A binder to this site had to cover a largely helical patch of alanines and other hydrophobic side chains while accommodating nearby glutamates and lysines. The target was a mannosyl-glycoprotein endo-beta-N-acetylglucosamidase-like domain-containing protein from Bacteroidota, and the binder was a nanobody.

Target sequence: MKKIVFALLLLVFNQSVQSQQSNKPKLQAMYDAIKAAGILHPDFVMAQCIQETGWLSCKKCCLRYHNLFGFYIKGNKCKKFESDEECIAYYKTWQDKRYTKWRKKHPKADYYHFLKSVGYATGDKYTAELKPKVAWVRKNLKL

Starting nanobody: DVQLQASGGGSVQAGGSLRLSCVASQNVERFLLTGWYRQVPGSQRERVALIFAGSEKYAGSVEGRFTISRDNAKNSIYLQMNNLKPEDSAVYYCRAYTDDDYWGQGTQVTVSS

Folding the sequences together gives this model.
């Protein structure tokens, strides 16, 4: 019983690591697109993408609509984009409208505080899950 | 409010060329995404070419024949269409996108055999 449970946990962990490695060229291309758009804190924003799309591999999430950052409209429906480029442009415009003004009023706060303030991170669980992904981006993807 | 005015369509023989123009009412530099789409009656509008953050992308059916460009000083987006084929016949729409979606009125391109 304990050995069988232990083996199942290792299999699940190994599958997650394999997904990260097999998708790395795709993840790098996405990170490059986020940077090219002039998005501020691109490591954090890439981590949001990873969290919202399950490392660009989720089949039952908004990724099927090119929705990279979990934008929802009324009725908890995924906002639909025609391409990844549209979603990235949308994020940049959203960031410029919301973060630039907010930062002037909160000069010592970090991007995690911003995400909480706009309802993106409604609790400690989202932030706790995002932090390791930011670290992964900084270690594994080229600036 | 942004207005886009598309022009430059017309009738040409197969193998001919046309240059489409789209003039924006505001600084075109503010749009991370600008592009050209086309629509044949009874079909969905399809992407032809776009510029995203300074990089160009093309539909496979037009790659090597069409060139998208932007002139920020003239607030204009262009589509140079070479070696035109009958299947390129459509209404062509320019687009500019940020978080709002702006479309030109369209310009007809007709390519005869």

All structures and binding outcomes were computed, not measured. A script chose the substitutions, all in the binder. Numbering is sequential along each chain and follows no antibody scheme.

## Mutant 1

Tyr97Lys + Asp99Leu altered CDR3. The tyrosine had rested on target Glu86, Ala89 and Tyr90, while the aspartate touched target Tyr90 and Thr93 and formed a salt bridge with target Lys97. Computed against the starting design, the outcome was strongly negative for binding. No reliable pose emerged, plausibly because both ring packing and a charge pair were lost.

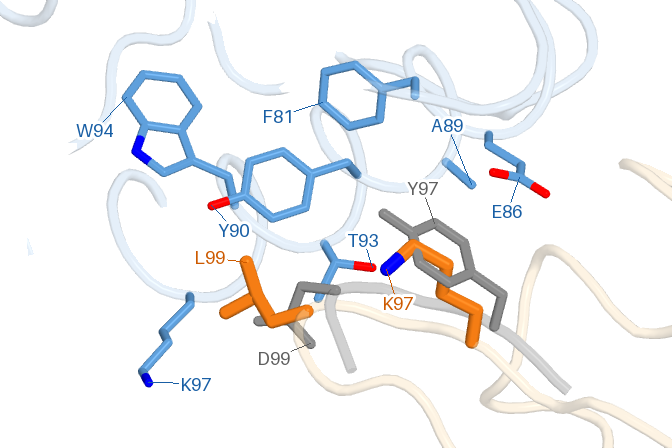
Tyr97Lys and Asp99Leu (old side chains gray, new orange) with target Glu86, Tyr90 and Lys97 (blue). Each close-up shows one of several predicted models, with close polar atoms joined by dashes; the text follows the consensus of the predictions, so the two can differ.

## Mutant 2

Leu32Ile + Ala53Ser + Arg95Lys + Tyr97Leu spanned all three CDRs. Besides the tyrosine's contacts, it involved the leucine's with target Ala37, Ala89 and Lys92, the alanine's with target Ala36, and the arginine's salt bridges to target Glu82 and Glu86. The prediction amounted to a large loss for binding. The complex was uncertain, suggesting that preserving charge or hydrophobicity was insufficient without shape.

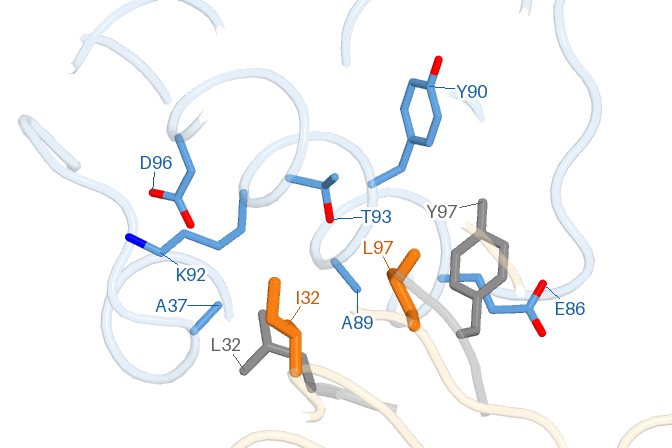
Leu32Ile and Tyr97Leu with target Ala37, Ala89 and Tyr90.

## Mutant 3

Leu32Ala + Tyr97Phe trimmed two side chains that met target Ala89. Binding was evaluated and predicted to suffer greatly. The nanobody could not be placed confidently; lost leucine bulk or the missing hydroxyl could have been responsible.

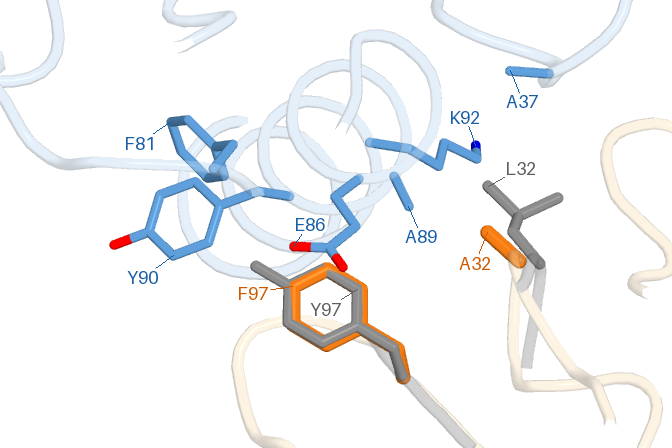
Leu32Ala and Tyr97Phe with target Ala37, Glu86 and Ala89.

## Mutant 4

In Val28Leu + Ala53Val + Gly54Thr + Thr98Asp, only the alanine and the original threonine had steady partners, target Ala36 and Thr93 respectively. Versus the running best, the mutant was predicted to bind tighter, and all four substitutions were carried forward. Binder Val53 and Asp98 kept those partners, and Asp98 added a backbone-to-backbone hydrogen bond with target Tyr90. A better-seated CDR3 or fuller packing by valine may have helped, although neither was isolated.

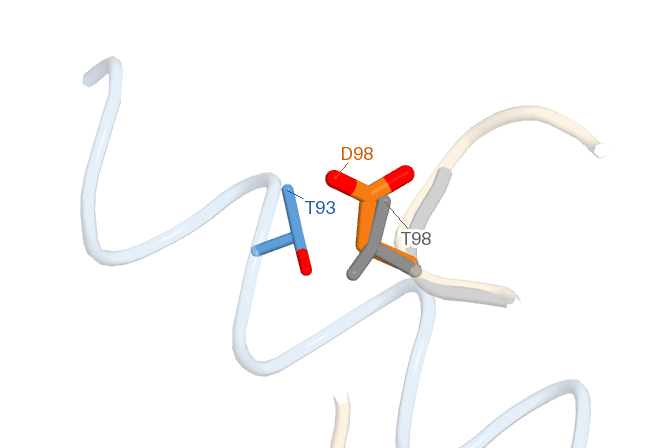
Thr98Asp with target Thr93.

## Mutant 5

Leu32Tyr + Arg95Tyr replaced the leucine lying on target Ala37 and Ala89 and the arginine bridging target Glu82 and Glu86. The computed outcome against the running best was sharply negative for binding. No dependable pose resulted. Tyrosine cannot supply arginine's charge, and its ring may have crowded the leucine's site.

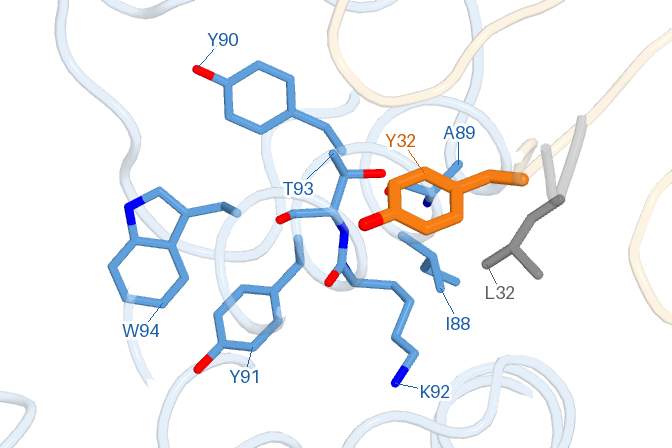
Leu32Tyr, overlaid on the earlier pose, with target Ala89 and Lys92.

## Mutant 6

Glu29Ala + Asp101Ser removed acids from CDR1 and CDR3, neither in steady contact with the target. The prediction read as a gain for binding, and this mutant became the running best. The new residues also lacked steady partners, so their contacts did not explain the gain. Reduced repulsion from the target's glutamates was one possibility.

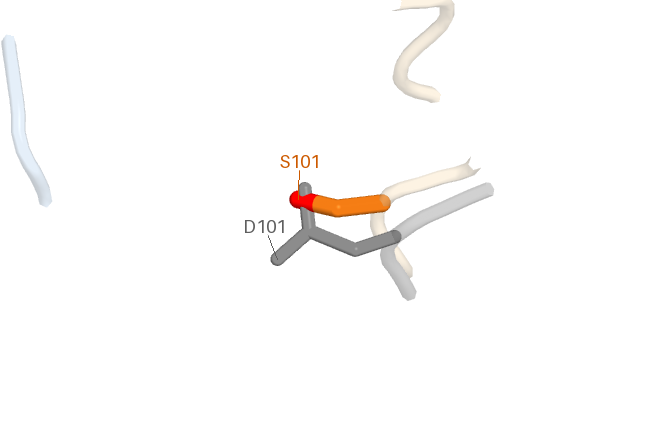
Asp101Ser, with no target residue near enough to draw.

## Mutant 7

Leu32Ala + Ser55Thr + Tyr97Phe + Asp100Glu changed both residues on target Ala89 and two without steady contacts. On evaluation, the set hurt predicted binding. Binder Ala32 only grazed target Ala89, whereas Phe97 lay against target Glu86, Ala89 and Tyr90; the other two gained no partners. Lost leucine packing seemed the likeliest cause.

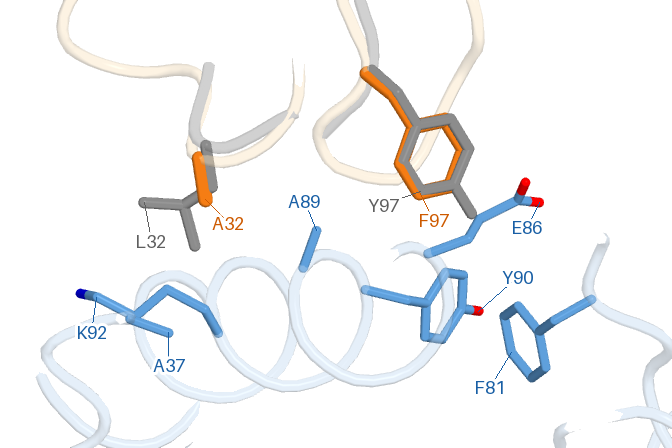
Leu32Ala and Tyr97Phe with target Ala37, Ala89 and Tyr90.

## Mutant 8

Leu32Phe + Tyr97Leu + Asp98Glu + Asp99Glu reshaped the pair on target Ala89 and lengthened both aspartates beside target Tyr90 and Thr93. Relative to the running best, the mutant was predicted to bind far more weakly. Its placement was unresolved. Because charge was conserved, poor steric fit was a reasonable inference.

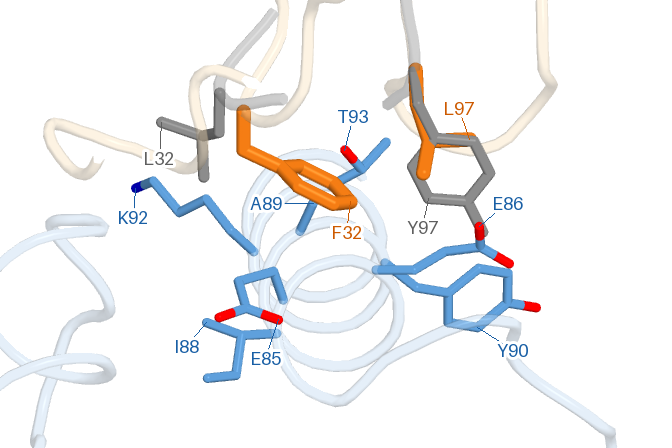
Leu32Phe and Tyr97Leu, overlaid on the earlier pose, with target Glu86, Ala89 and Lys92.

## Mutant 9

Leu33Asn + Phe52Lys + Val53Met + Asp99Asn replaced residues contacting, respectively, target Glu85 and Glu86; Glu85 and Ile88; Ala36; and Tyr90, Thr93 and Lys97. Computed against the running best, the result was heavily negative for binding, with no credible pose. Polar replacements probably weakened the packing around target Glu85, and neutral asparagine could not sustain the salt bridge.

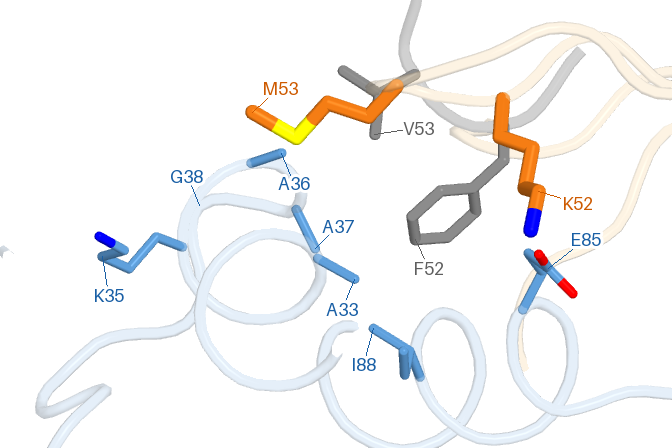
Phe52Lys and Val53Met, overlaid on the earlier pose, with target Ala36, Glu85 and Ile88.

## Mutant 10

Val53Trp + Asp98Val changed the valine on target Ala36 and the aspartate hydrogen-bonded through its backbone to target Tyr90 and Thr93. The pair registered as a large loss for predicted binding. Contacts could not be assigned. Tryptophan may have been too bulky, or valine may have unsettled CDR3.

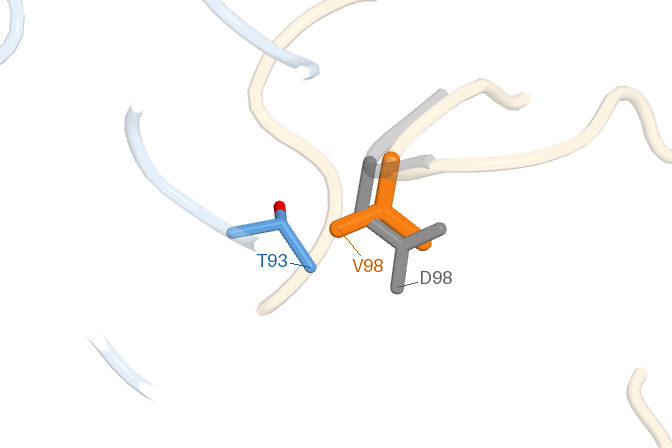
Asp98Val with target Thr93.

## Mutant 11

Asp98His + Asp99Met removed both acids beside target Tyr90 and Thr93, including the partner of target Lys97. When evaluated, the pair hurt modelled binding. Binder His98 still touched and hydrogen-bonded to target Thr93 but lost the bond to Tyr90. Binder Met99 lay against target Tyr90, Thr93 and Trp94 without a salt bridge. The added packing apparently did not repay the lost polar interactions.

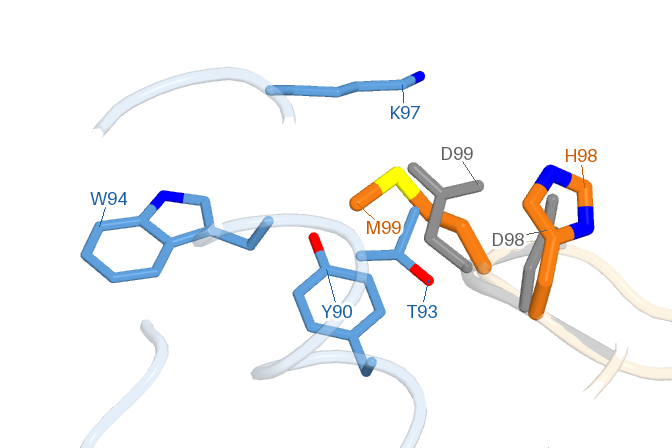
Asp98His and Asp99Met with target Tyr90, Thr93, Trp94 and Lys97.

## Mutant 12

Phe52Leu + Tyr97Asn + Asp98Trp + Asp99Glu altered the ring on target Glu85 and Ile88 and the CDR3 segment running from target Glu86 to Lys97. Versus the running best, expected binding was far weaker. No trustworthy pose was found, perhaps because two packed rings were removed while tryptophan crowded the loop.

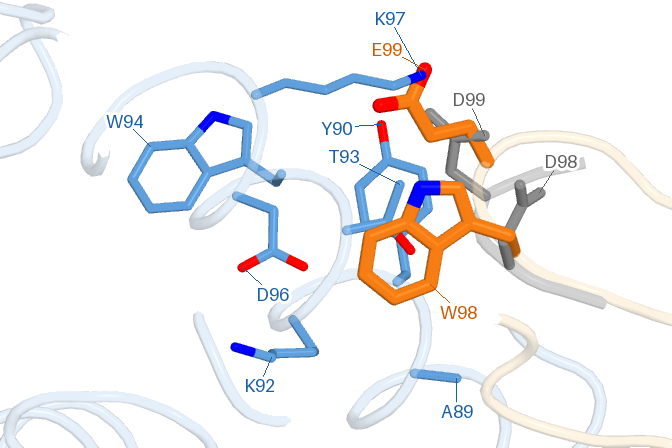
Asp98Trp and Asp99Glu, overlaid on the earlier pose, with target Tyr90, Thr93 and Lys97.

## Mutant 13

Phe52Tyr + Arg95Glu added a hydroxyl to the ring on target Glu85 and Ile88 and reversed the charge facing target Glu82 and Glu86. The computed comparison with the running best was strongly negative for binding. The pose was uncertain. Repulsion among glutamates was the likely cause, though the hydroxyl could have contributed.

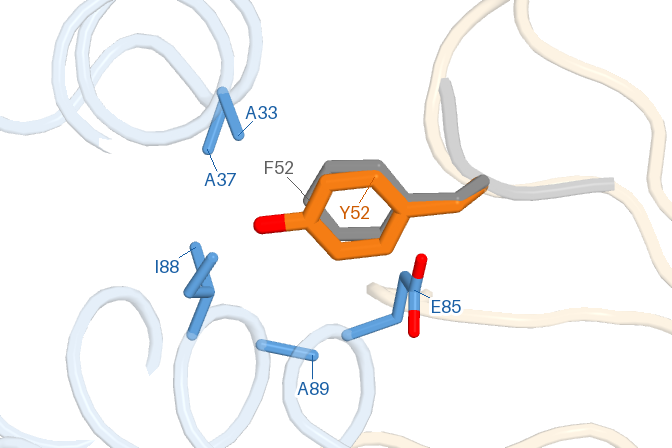
Phe52Tyr, overlaid on the earlier pose, with target Glu85 and Ile88.

## Mutant 14

Phe52Ile + Asp99Tyr replaced the same ring and the aspartate paired with target Lys97. The prediction represented a major loss for binding. With no well-defined complex, the loss of aromatic packing and of the salt bridge both remained possible causes.

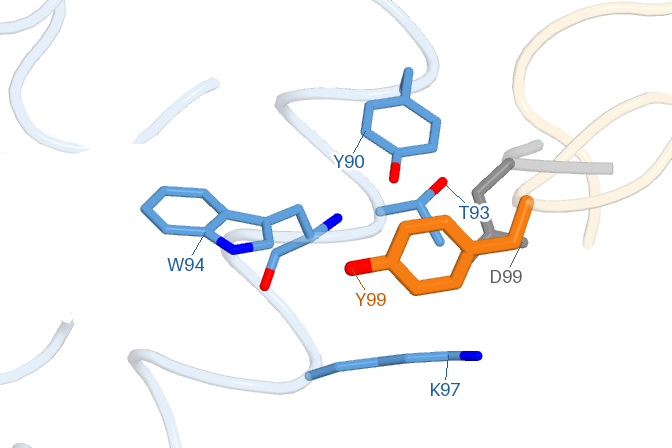
Asp99Tyr with target Tyr90, Thr93 and Lys97.

## Mutant 15

Leu32Ala + Tyr97Phe again trimmed the pair on target Ala89, now in the current running best. Evaluation predicted severe harm to binding. Binder Phe97 stayed packed, but Ala32 merely brushed target Ala89, and binder Asp98 lost its backbone hydrogen bond to target Thr93, suggesting that the disturbance spread. Contacts did not explain why mutant 7, with two additional noncontacting substitutions, suffered less.

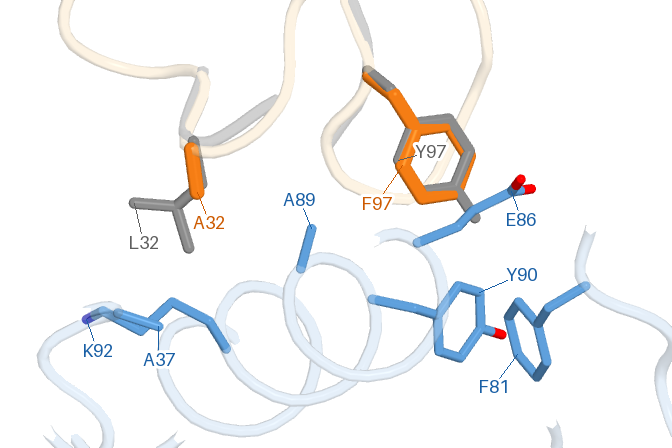
Leu32Ala and Tyr97Phe with target Ala37, Ala89 and Lys92.

## Mutant 16

Leu33Val + Arg95Tyr + Tyr97Asn + Asp98Ile changed three residues meeting target Glu86 and the aspartate bonded to target Tyr90 and Thr93. Against the running best, the mutant was predicted to bind much more weakly. It lacked a reliable pose, probably because charge pairing and packing were disrupted together.

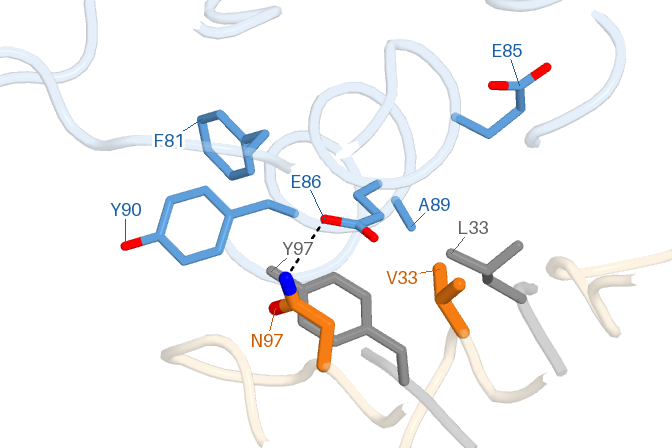
Leu33Val and Tyr97Asn with target Glu85, Glu86 and Ala89.

## Final design and target preferences

The overall best was mutant 6, carrying Val28Leu + Glu29Ala + Ala53Val + Gly54Thr + Thr98Asp + Asp101Ser. Its predicted binding was far better than that of the starting design, and its interface was modelled with moderate confidence.

Final nanobody: DVQLQASGGGSVQAGGSLRLSCVASQNLARFLLTGWYRQVPGSQRERVALIFVTSEKYAGSVEGRFTISRDNAKNSIYLQMNNLKPEDSAVYYCRAYDDDSYWGQGTQVTVSS

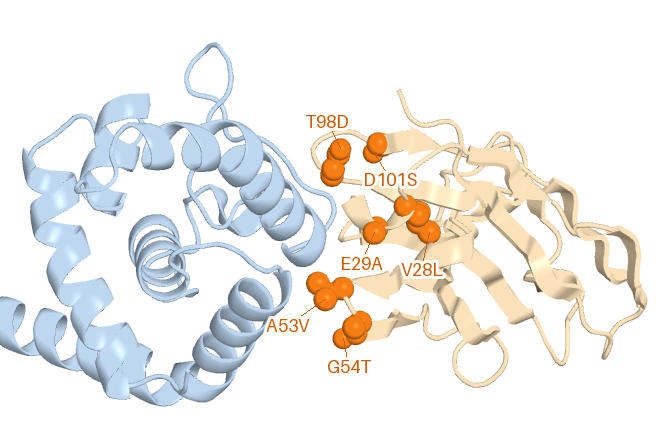
The final complex, with the target pale blue, the binder pale orange and the substituted side chains as orange spheres.

The predictions favored close packing flanked by complementary charges, although no substitution was tested alone. Packing came from aliphatic binder residues (Leu32 on target Ala37, Ala89 and Lys92; Leu33 on target Glu85 and Glu86; compact Val53 on target Ala36) and aromatic ones (Phe52 on target Glu85 and Ile88; Tyr97 on target Glu86 and Ala89).

The favored charges were positive at binder Lys57, facing target Glu85, and at binder Arg95, facing target Glu82 and Glu86, but negative at binder Asp99, facing target Lys97. Hydrogen bonds linked binder framework Tyr37 to target Glu82, and the backbone of binder Asp98 to target Tyr90 and Thr93.

Removing the noncontacting acids at binder positions 29 and 101 was also favored. The predictions disfavored combinations that resized binder Leu32, removed the aromatic rings, put bulk at position 53, replaced Asp98 or broke the salt bridges.